User: The target is an LLM class flavin-dependent oxidoreductase from Corynebacterium.

Target sequence: MHTPLSLIDFCTRYPGESVGKAIERSVTFAQEAEALGFSRIWYSEHHNMTRIISSAPAVLIAHVGAKTEKIRLGAGGVMLPNHAPYVIAEQFGMLAEMYPDRIDLGAVS

Starting nanobody, numbered sequentially: QVQLQESGGGLVQPGGSLRLSCAASGSTSSILLTGWYRQPPGKQREWVATILMLGGTFYADSVKGRFAISRDNAKNTVYLQMNDLKPEDTAVYYCNAFGLRGESWGQGTQVTVSS

Modelled complex:
Amino acid sequence: MHTPLSLIDFCTRYPGESVGKAIERSVTFAQEAEALGFSRIWYSEHHNMTRIISSAPAVLIAHVGAKTEKIRLGAGGVMLPNHAPYVIAEQFGMLAEMYPDRIDLGAVS
Amino acid sequence: QVQLQESGGGLVQPGGSLRLSCAASGSTSSILLTGWYRQPPGKQREWVATILMLGGTFYADSVKGRFAISRDNAKNTVYLQMNDLKPEDTAVYYCNAFGLRGESWGQGTQVTVSS
């Protein structure tokens, strides 16, 4: 059995970069990771990075999911404590319906 | 670990061109993306361009259409071709690599655009 390879995308918005361009870059990153055989991307915050676009993780994941075919997409535990649990459960329930067998919700790292 | 060395900076007149190089050594197969940043005099470091592992490219609005980022995998080198240079492009330019083994920065190369 081959060990799955996972990446972390910190959803970093570069200084002077529009939110839309940062999202485009996350989509391209996911598409390239999929083409290279990575099995999953975790969307997570990095405390030492510039402002991140993670205030709406389900929206980002929905968009990336629509532009990829099989790579798994997940929200990491650091990202989740900043959101109401009921809202997260509903949003990720919808994502799991949209992208069967592709959605991960990590409460721990 | 990845070590990065920038080169190609210098003094150039407005409208001129320069090509910066960022040579990577060490664990270069772990690099997932490489970017260029710049720090103008008296200002904070700002993002310029990024190239992803399969060649996807992204640019700051201020340089789009004038700058081009590219990569030569055989030489483990990323380039920034800078055309139609303006005085506001004056800065120290830094290379940054991010990947499986973390983030690395070069020491920078000075670009000065002055008549």
């Amino acid at each position: 059995m081959h060990t799955p390879l996972s990446l972390i995308d910190f959803c970093t918005r570069y200084p002077g970069e529009s939110v839309g361009k940062a999202i485009e870059r996350s989509v391209t990153f996911a598409q390239e990771a999929e083409a290279l055989g990575f099995s999953r991307i975790w969307y997570s915050e990095h405390h030492n990075m510039t402002r991140i676009i993670s205030s709406a993780p389900a929206v980002l994941i929905a968009h990336v999911g629509a532009k990829t075919e099989k790579i798994r997409l997940g929200a990491g535990g650091v990202m989740l404590p900043n959101h109401a649990p009921y809202v997260i459960a509903e949003q990720f329930g919808m994502l799991a319906e949209m992208y069967p067998d592709r959605i991960d919700l990590g409460a721990v790292s | 670990q990845v070590q990065l060395q920038e080169s190609g900076g210098g003094l150039v007149q407005p409208g001129g061109s320069l090509r910066l190089s960022c040579a990577a050594s060490g664990s270069t197969s772990s690099i997932l993306l490489t970017g260029w940043y710049r720090q103008p005099p008296g200002k904070q470091r700002e993002w310029v361009a990024t190239i992803l592992m399969l060649g996807g490219t992204f640019y700051a609005d201020s340089v789009k259409g004038r700058f081009a980022i590219s990569r030569d995998n055989a030489k483990n080198t990323v380039y920034l071709q800078m055309n139609d240079l303006k005085p506001e492009d004056t800065a120290v330019y830094y290379c940054n690599a991010f990947g499986l083994r973390g983030e690395s920065w070069g020491q920078g190369t000075q670009v000065t655009v002055s008549s």

Model: Every structure and binding effect discussed here is computed rather than measured.

User: Would swapping the binder's phenylalanine 98 to glutamate be a step backward? It sits in CDR3, against target Phe10.

Model: No, a predicted step forward, and this mutant becomes the template. Glu98 has no steady partner on the target, so the contacts don't explain the gain.

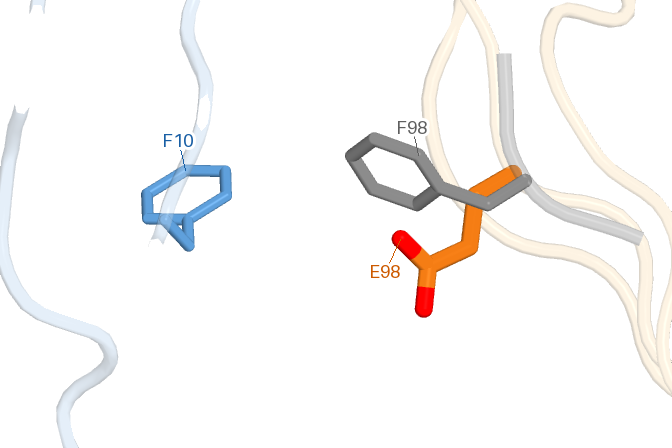
Phenylalanine 98 to glutamate near target Phe10, with the old side chain gray, the new one orange and target residues blue. Only one of the repeated predictions is pictured each time, with dashes for its possible hydrogen bonds; only those that persist from model to model count as bonds in the text.

User: Summarise the consequence of leucine 54 to phenylalanine with leucine 100 to glutamate. In CDR2, Leu54 lies against target Glu32 and Leu36, its backbone hydrogen-bonding to Glu32. In CDR3, Leu100 grazes target Leu7.

Model: Reduced predicted binding, so the template stays. The binder docks differently, with Phe54 against target Ala89 and Glu90 and no steady partner for Glu100. The ring may fit poorly at the original site, but either swap could be responsible.

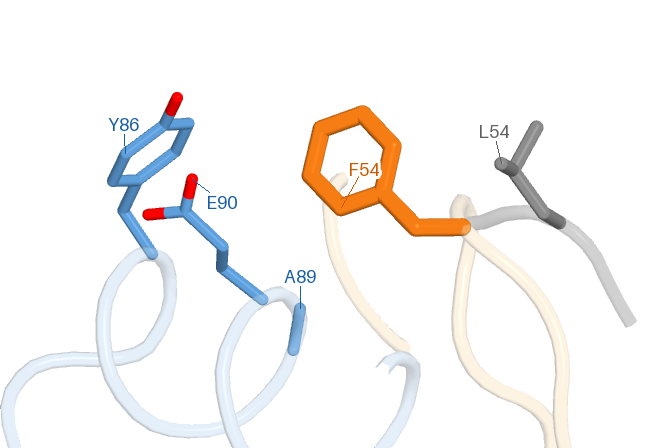
Leucine 54 to phenylalanine, designs superimposed, with target Tyr86, Ala89 and Glu90.

User: Tell me what phenylalanine 58 to alanine does to affinity. This CDR2 ring rests on target Glu24, Arg25 and Thr28.

Model: It lowers predicted affinity sharply, leaving no reliable docking arrangement. A methyl group probably cannot cover the stretch of helix that the ring spans.

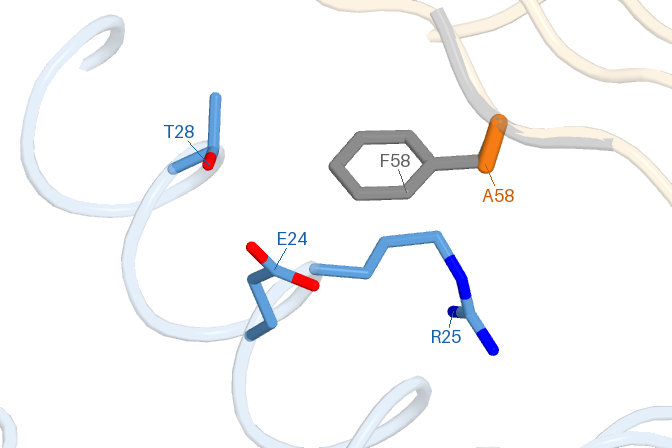
Phenylalanine 58 to alanine, designs superimposed, with target Glu24, Arg25 and Thr28.

User: Rate leucine 32 to glycine, glycine 56 to leucine and leucine 100 to isoleucine: helps, hurts, or neutral? Leu32, in CDR1, contacts target Leu7 and Phe29, Gly56 bonds to target Glu32 through its backbone, and Leu100 brushes Leu7.

Model: Hurts badly in the prediction, with no dependable placement. Lost hydrophobic contact at 32 or crowding at 56 could explain it, though no swap is isolated.

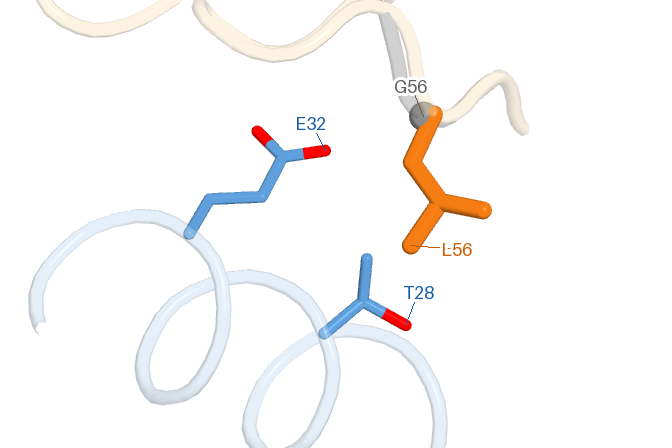
Glycine 56 to leucine, designs superimposed, with target Thr28 and Glu32.

User: Does leucine 33 to arginine with leucine 54 to histidine improve affinity? Leu33, in CDR1, just reaches target Tyr14, and Leu54 meets target Glu32 and Leu36.

Model: No, predicted affinity drops steeply, and the binder's position becomes uncertain. A ring at 54 may again be awkward, but arginine could share the blame.

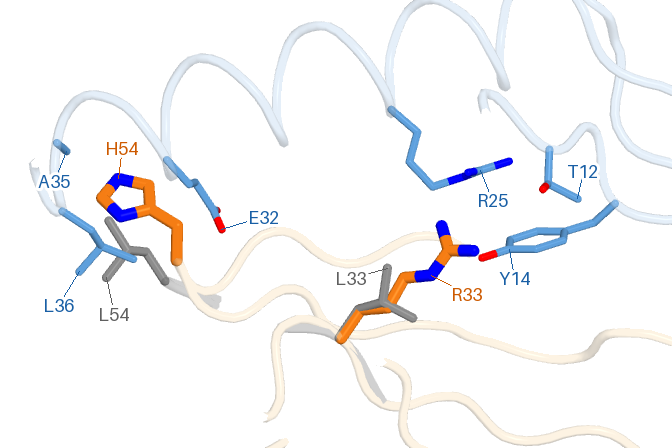
Leucine 33 to arginine and leucine 54 to histidine, designs superimposed, with target Tyr14, Arg25, Glu32 and Leu36.

User: Would leucine 52 to tyrosine, glycine 56 to methionine and phenylalanine 58 to aspartate be a step backward? In CDR2, Leu52 contacts target Thr28, Phe29 and Glu32, Gly56 bonds to Glu32, and Phe58 covers target Glu24, Arg25 and Thr28.

Model: Yes, predicted binding worsens greatly, and no convincing complex forms. The mutant adds bulk against the helix and puts an acid near Glu24, either of which might be disruptive.

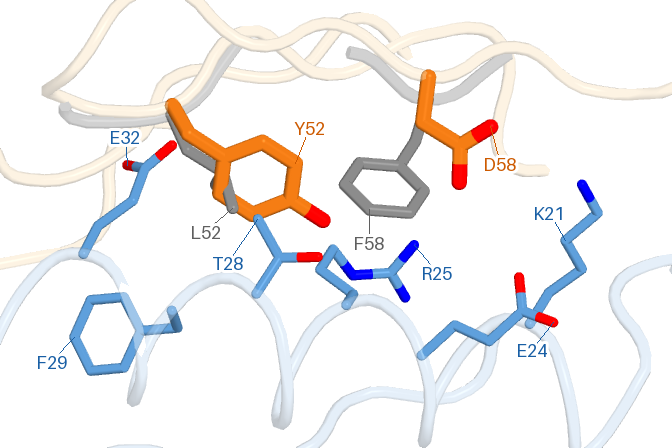
Leucine 52 to tyrosine and phenylalanine 58 to aspartate, with target Glu24, Arg25, Thr28, Phe29 and Glu32.

User: Summarise the effect of threonine 50 to histidine with leucine 54 to tyrosine. Thr50, in CDR2, skims target Tyr14, while Leu54 sits by target Glu32 and Leu36.

Model: Greatly reduced predicted binding, without a trustworthy placement. Rings at 54 keep appearing in weaker mutants, although always alongside another swap.

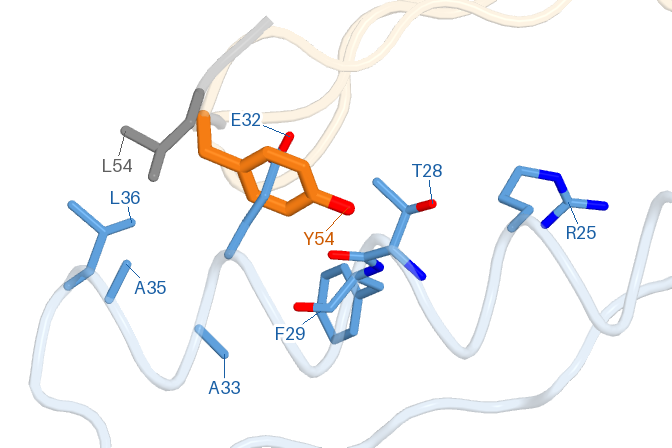
Leucine 54 to tyrosine, designs superimposed, with target residues including Glu32, Ala35 and Leu36.

User: What do leucine 33 to lysine and leucine 54 to glycine do to affinity? Again, Leu33 grazes target Tyr14, and Leu54 contacts target Glu32 and Leu36.

Model: They raise predicted affinity, and both enter the template. Lys33 lies against target Phe29, though close to the like-charged Arg25. Gly54 keeps the backbone bond to Glu32, and binder Gly55 gains one as Met53 loses its own. Binder Leu52 now reaches Arg25. Glycine may let the loop settle around Glu32, but the credit cannot be divided.

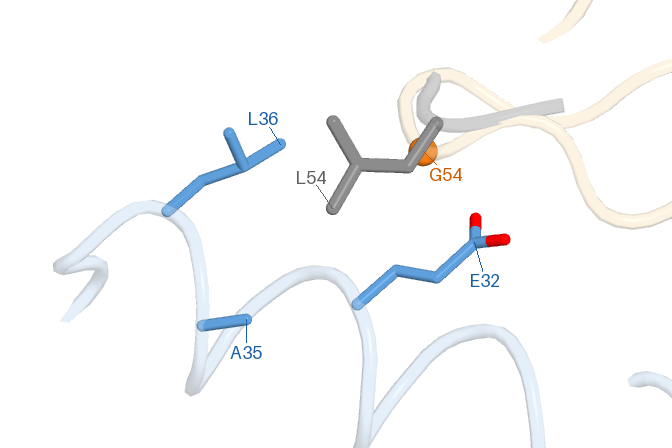
Leucine 54 to glycine, with target Glu32, Ala35 and Leu36.

User: Rate glycine 56 to serine, glycine 99 to arginine and leucine 100 to glutamine. Gly56 has its backbone bond to target Glu32, Gly99 has no steady partner, and Leu100 brushes target Leu7.

Model: The combination is predicted to help and becomes the template. Ser56 keeps the backbone bond and adds a side-chain hydrogen bond to Glu32. Gln100 settles against Leu7, while Arg99 finds no steady partner. Binder Glu98 now hydrogen-bonds to target Tyr14, and Met53 loses contact with Glu32. The added polar bonds plausibly contribute.

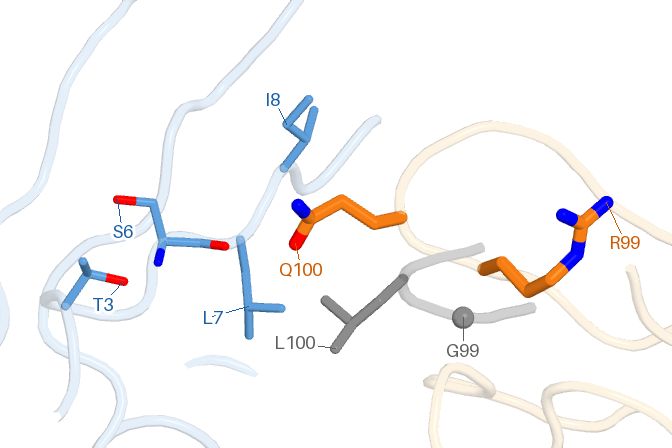
Leucine 100 to glutamine and glycine 99 to arginine, with target Thr3, Ser6, Leu7 and Ile8.

User: Do leucine 32 to isoleucine, glycine 54 to phenylalanine and arginine 101 to aspartate improve affinity? Leu32 contacts target Leu7 and Phe29, Gly54 bonds to target Glu32, and Arg101, in CDR3, has no steady partner.

Model: No, predicted affinity plunges, and the docking is unreliable. A ring at 54 is again a suspect, though the altered branching at 32 or reversed charge at 101 could matter.

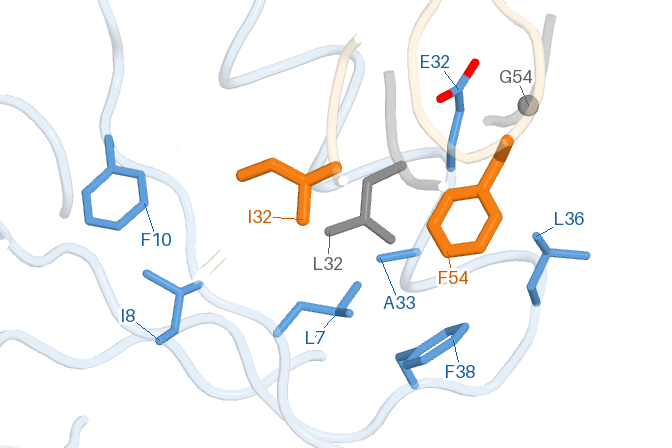
Glycine 54 to phenylalanine and leucine 32 to isoleucine, with target Leu7, Phe10, Glu32, Leu36 and Phe38.

User: Would tyrosine 59 to isoleucine be a step backward? This CDR2 residue's backbone hydrogen-bonds to target Lys21.

Model: No, more like standing still in the prediction, so the template keeps tyrosine. Ile59 has no steady target contact, suggesting that the bond contributes little.

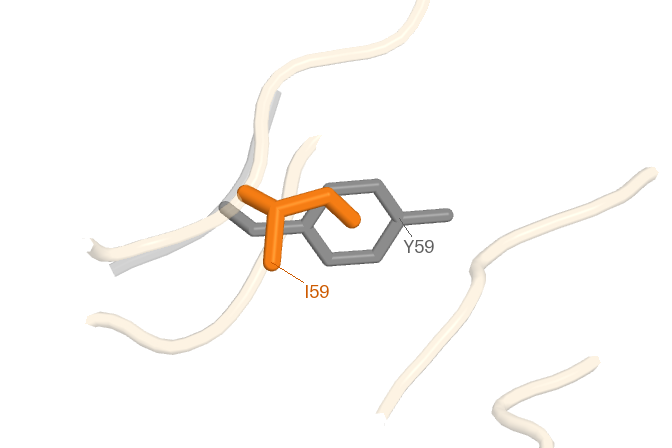
Close-up of tyrosine 59 to isoleucine.

User: Summarise the consequence of methionine 53 to arginine with glycine 54 to arginine. Met53, in CDR2, nestles among target Phe29, Ala33, Leu36 and Phe38, and Gly54 bonds to target Glu32.

Model: Much weaker predicted binding, with no credible placement. Forcing a charge into that hydrophobic patch is probably costly despite the nearby acid, and bulk at 54 may compound it.

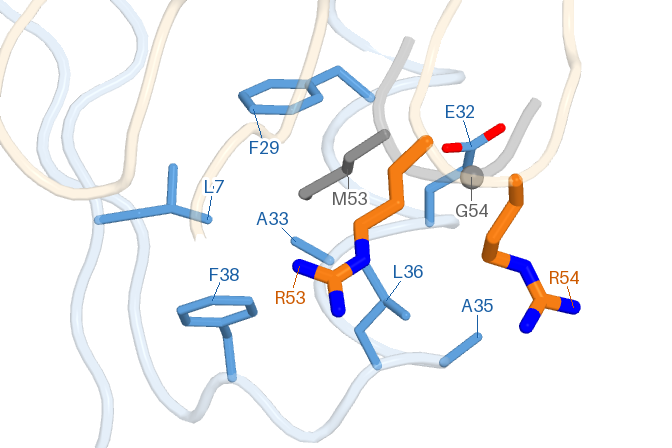
Methionine 53 to arginine and glycine 54 to arginine, with target Phe29, Glu32, Ala33, Leu36 and Phe38.

User: Tell me what leucine 32 to arginine, glycine 54 to lysine and phenylalanine 58 to leucine do. Leu32 meets target Leu7 and Phe29, Gly54 bonds to target Glu32, and Phe58 covers target Glu24, Arg25 and Thr28.

Model: They lower predicted affinity a great deal, and the binder shifts. Arg32 keeps the same neighbours, Lys54 retains the bond and touches Glu32 and Leu36, and Leu58 misses Thr28. Binder Trp47, Leu52 and Met53 lose target Tyr14, Arg25 and Phe38, respectively. The fit seems to loosen broadly, with no single swap clearly responsible.

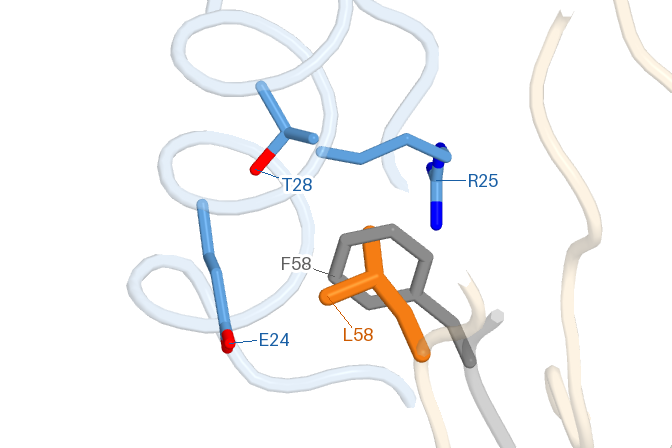
Phenylalanine 58 to leucine, with target Glu24, Arg25 and Thr28.

User: Rate serine 56 to glycine, phenylalanine 58 to isoleucine and tyrosine 59 to arginine. Ser56 bonds to target Glu32 through backbone and side chain, Phe58 covers target Glu24, Arg25 and Thr28, and Tyr59 bonds to target Lys21.

Model: Predicted to be neutral, so the template stands. Gly56 and Arg59 keep the backbone bonds, and Ile58 contacts Lys21, Glu24 and Arg25. Binder Tyr37 and Glu98 rest against target Tyr14, Trp47 gains a backbone bond to target Pro15, and binder Lys64 no longer crowds Lys21's charge. These gains may offset the losses, but neither the hydroxyl at 56 nor the ring at 58 appears indispensable.

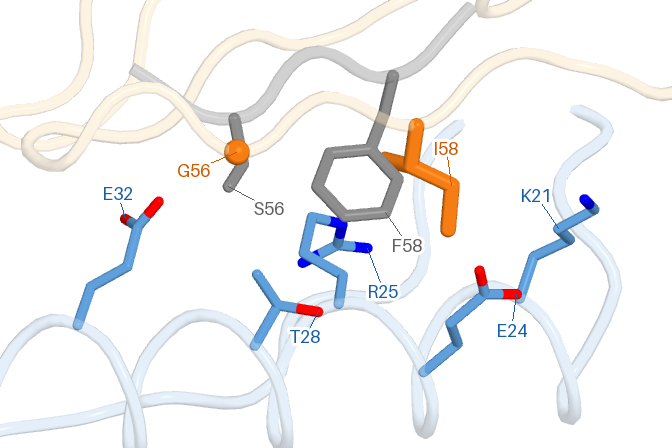
Phenylalanine 58 to isoleucine and serine 56 to glycine, with target Lys21, Glu24, Arg25, Thr28 and Glu32.

User: Does glutamate 98 to tyrosine improve affinity? Glu98 hydrogen-bonds to target Tyr14.

Model: No, predicted affinity drops. Tyr98 trades that bond for contact with target Phe10, while binder Lys33 loses target Phe29 and Gly55 loses its bond to target Glu32. As with the original phenylalanine, a ring against Phe10 seems worth less than an acid here.

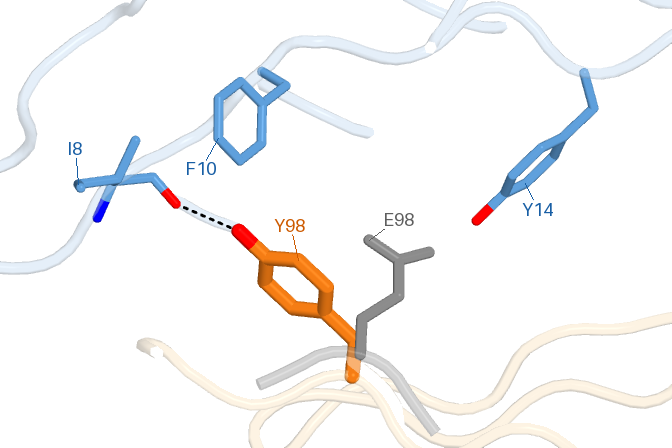
Glutamate 98 to tyrosine, with target Ile8, Phe10 and Tyr14.

User: Would leucine 52 to valine be a step backward? Leu52 contacts target Arg25, Thr28, Phe29 and Glu32.

Model: Yes, predicted binding worsens markedly. Val52 reaches only Phe29 and Glu32, and binder Gly55 loses its bond to Glu32. Leucine's length probably both spans the helix and positions the loop.

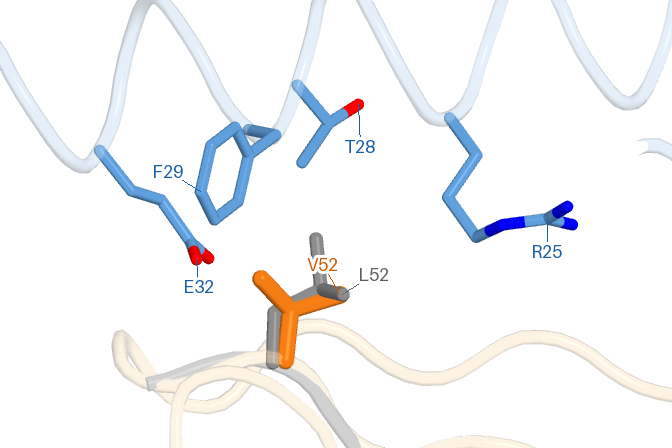
Leucine 52 to valine, with target Arg25, Thr28, Phe29 and Glu32.

User: Summarise the effect of glycine 54 to leucine with glutamine 100 to methionine. Gly54 bonds to target Glu32, and Gln100 lies against target Leu7.

Model: Reduced predicted binding. Met100 still meets Leu7, and Leu54 keeps the bond while touching Glu32 and target Leu36. Binder Met53 regains its bond and contact with Glu32 but loses target Phe38, and Gly55 loses its bond. The loop reverts toward its earlier arrangement, which suggests, without proving, that glycine suits 54 better.

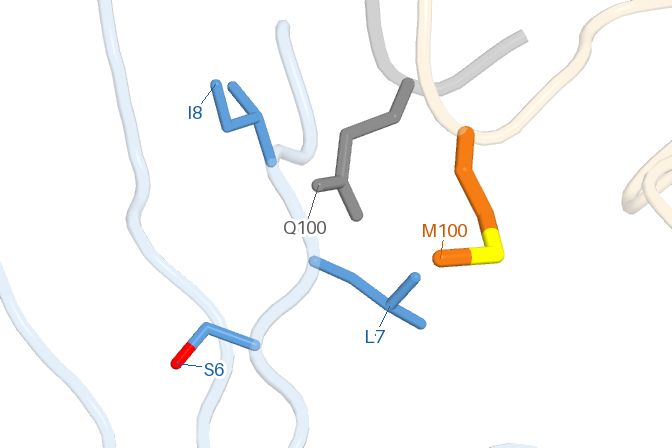
Glutamine 100 to methionine, with target Ser6, Leu7 and Ile8.

User: What does glutamate 98 to lysine do to affinity? Glu98 has that hydrogen bond to target Tyr14.

Model: It lowers predicted affinity sharply. The binder shifts, Lys98 lies against target Lys67, and binder Asp61 loses its salt bridge to target Lys21. Reversing the charge seems to unsettle the whole arrangement.

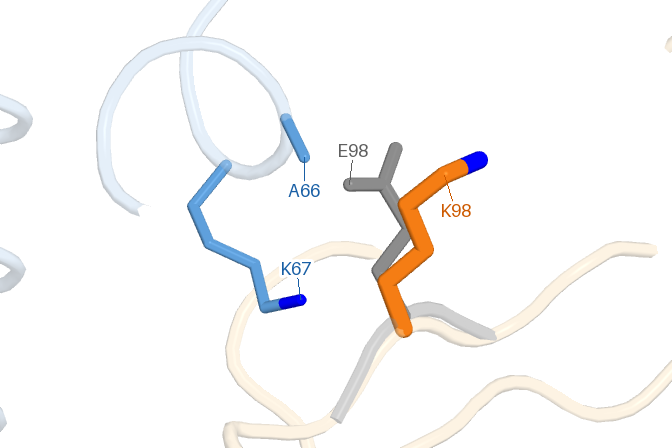
Glutamate 98 to lysine, designs superimposed, with target Ala66 and Lys67.

User: Which design comes out best?

Model: The template carrying Lys33, Gly54, Ser56, Glu98, Arg99 and Gln100. It is predicted to bind far better than the start, though its modelled interface is only moderately certain.

Final sequence: QVQLQESGGGLVQPGGSLRLSCAASGSTSSILKTGWYRQPPGKQREWVATILMGGSTFYADSVKGRFAISRDNAKNTVYLQMNDLKPEDTAVYYCNAERQRGESWGQGTQVTVSS

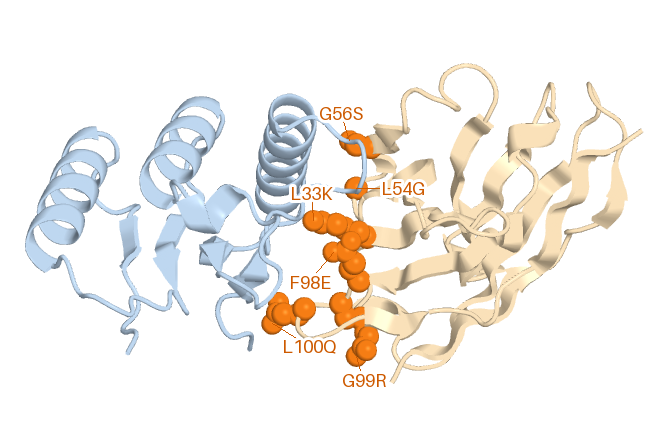
The final complex, target pale blue and binder pale orange, with side chains that differ from the start as orange spheres.

User: What does this target want from a binder?

Model: The predictions favor CDR2 fitted closely against the target helix from Lys21 to Leu36. That means leucine at 52, a sizeable hydrophobic residue such as phenylalanine at 58, and Met53 in the hydrophobic patch around target Phe29 and Phe38. Small residues at 54 to 56 offer backbone hydrogen bonds to target Glu32.

Around that core, they favor Leu32 against target Leu7 and Phe29, and glutamate at 98 near target Tyr14. In the final model, Lys33 forms a salt bridge with target Asp9, and Gln100 meets Leu7. From the framework, Trp47 contacts target Tyr14 and Glu17, and Asp61 pairs with Lys21. Position 59 tolerates change.

The clearest things to avoid are valine at 52, alanine at 58, and a ring or lysine at 98. Bulk at 54 or 56 and arginine at 32 or 53 also look unfavorable, though that evidence comes only from combined swaps.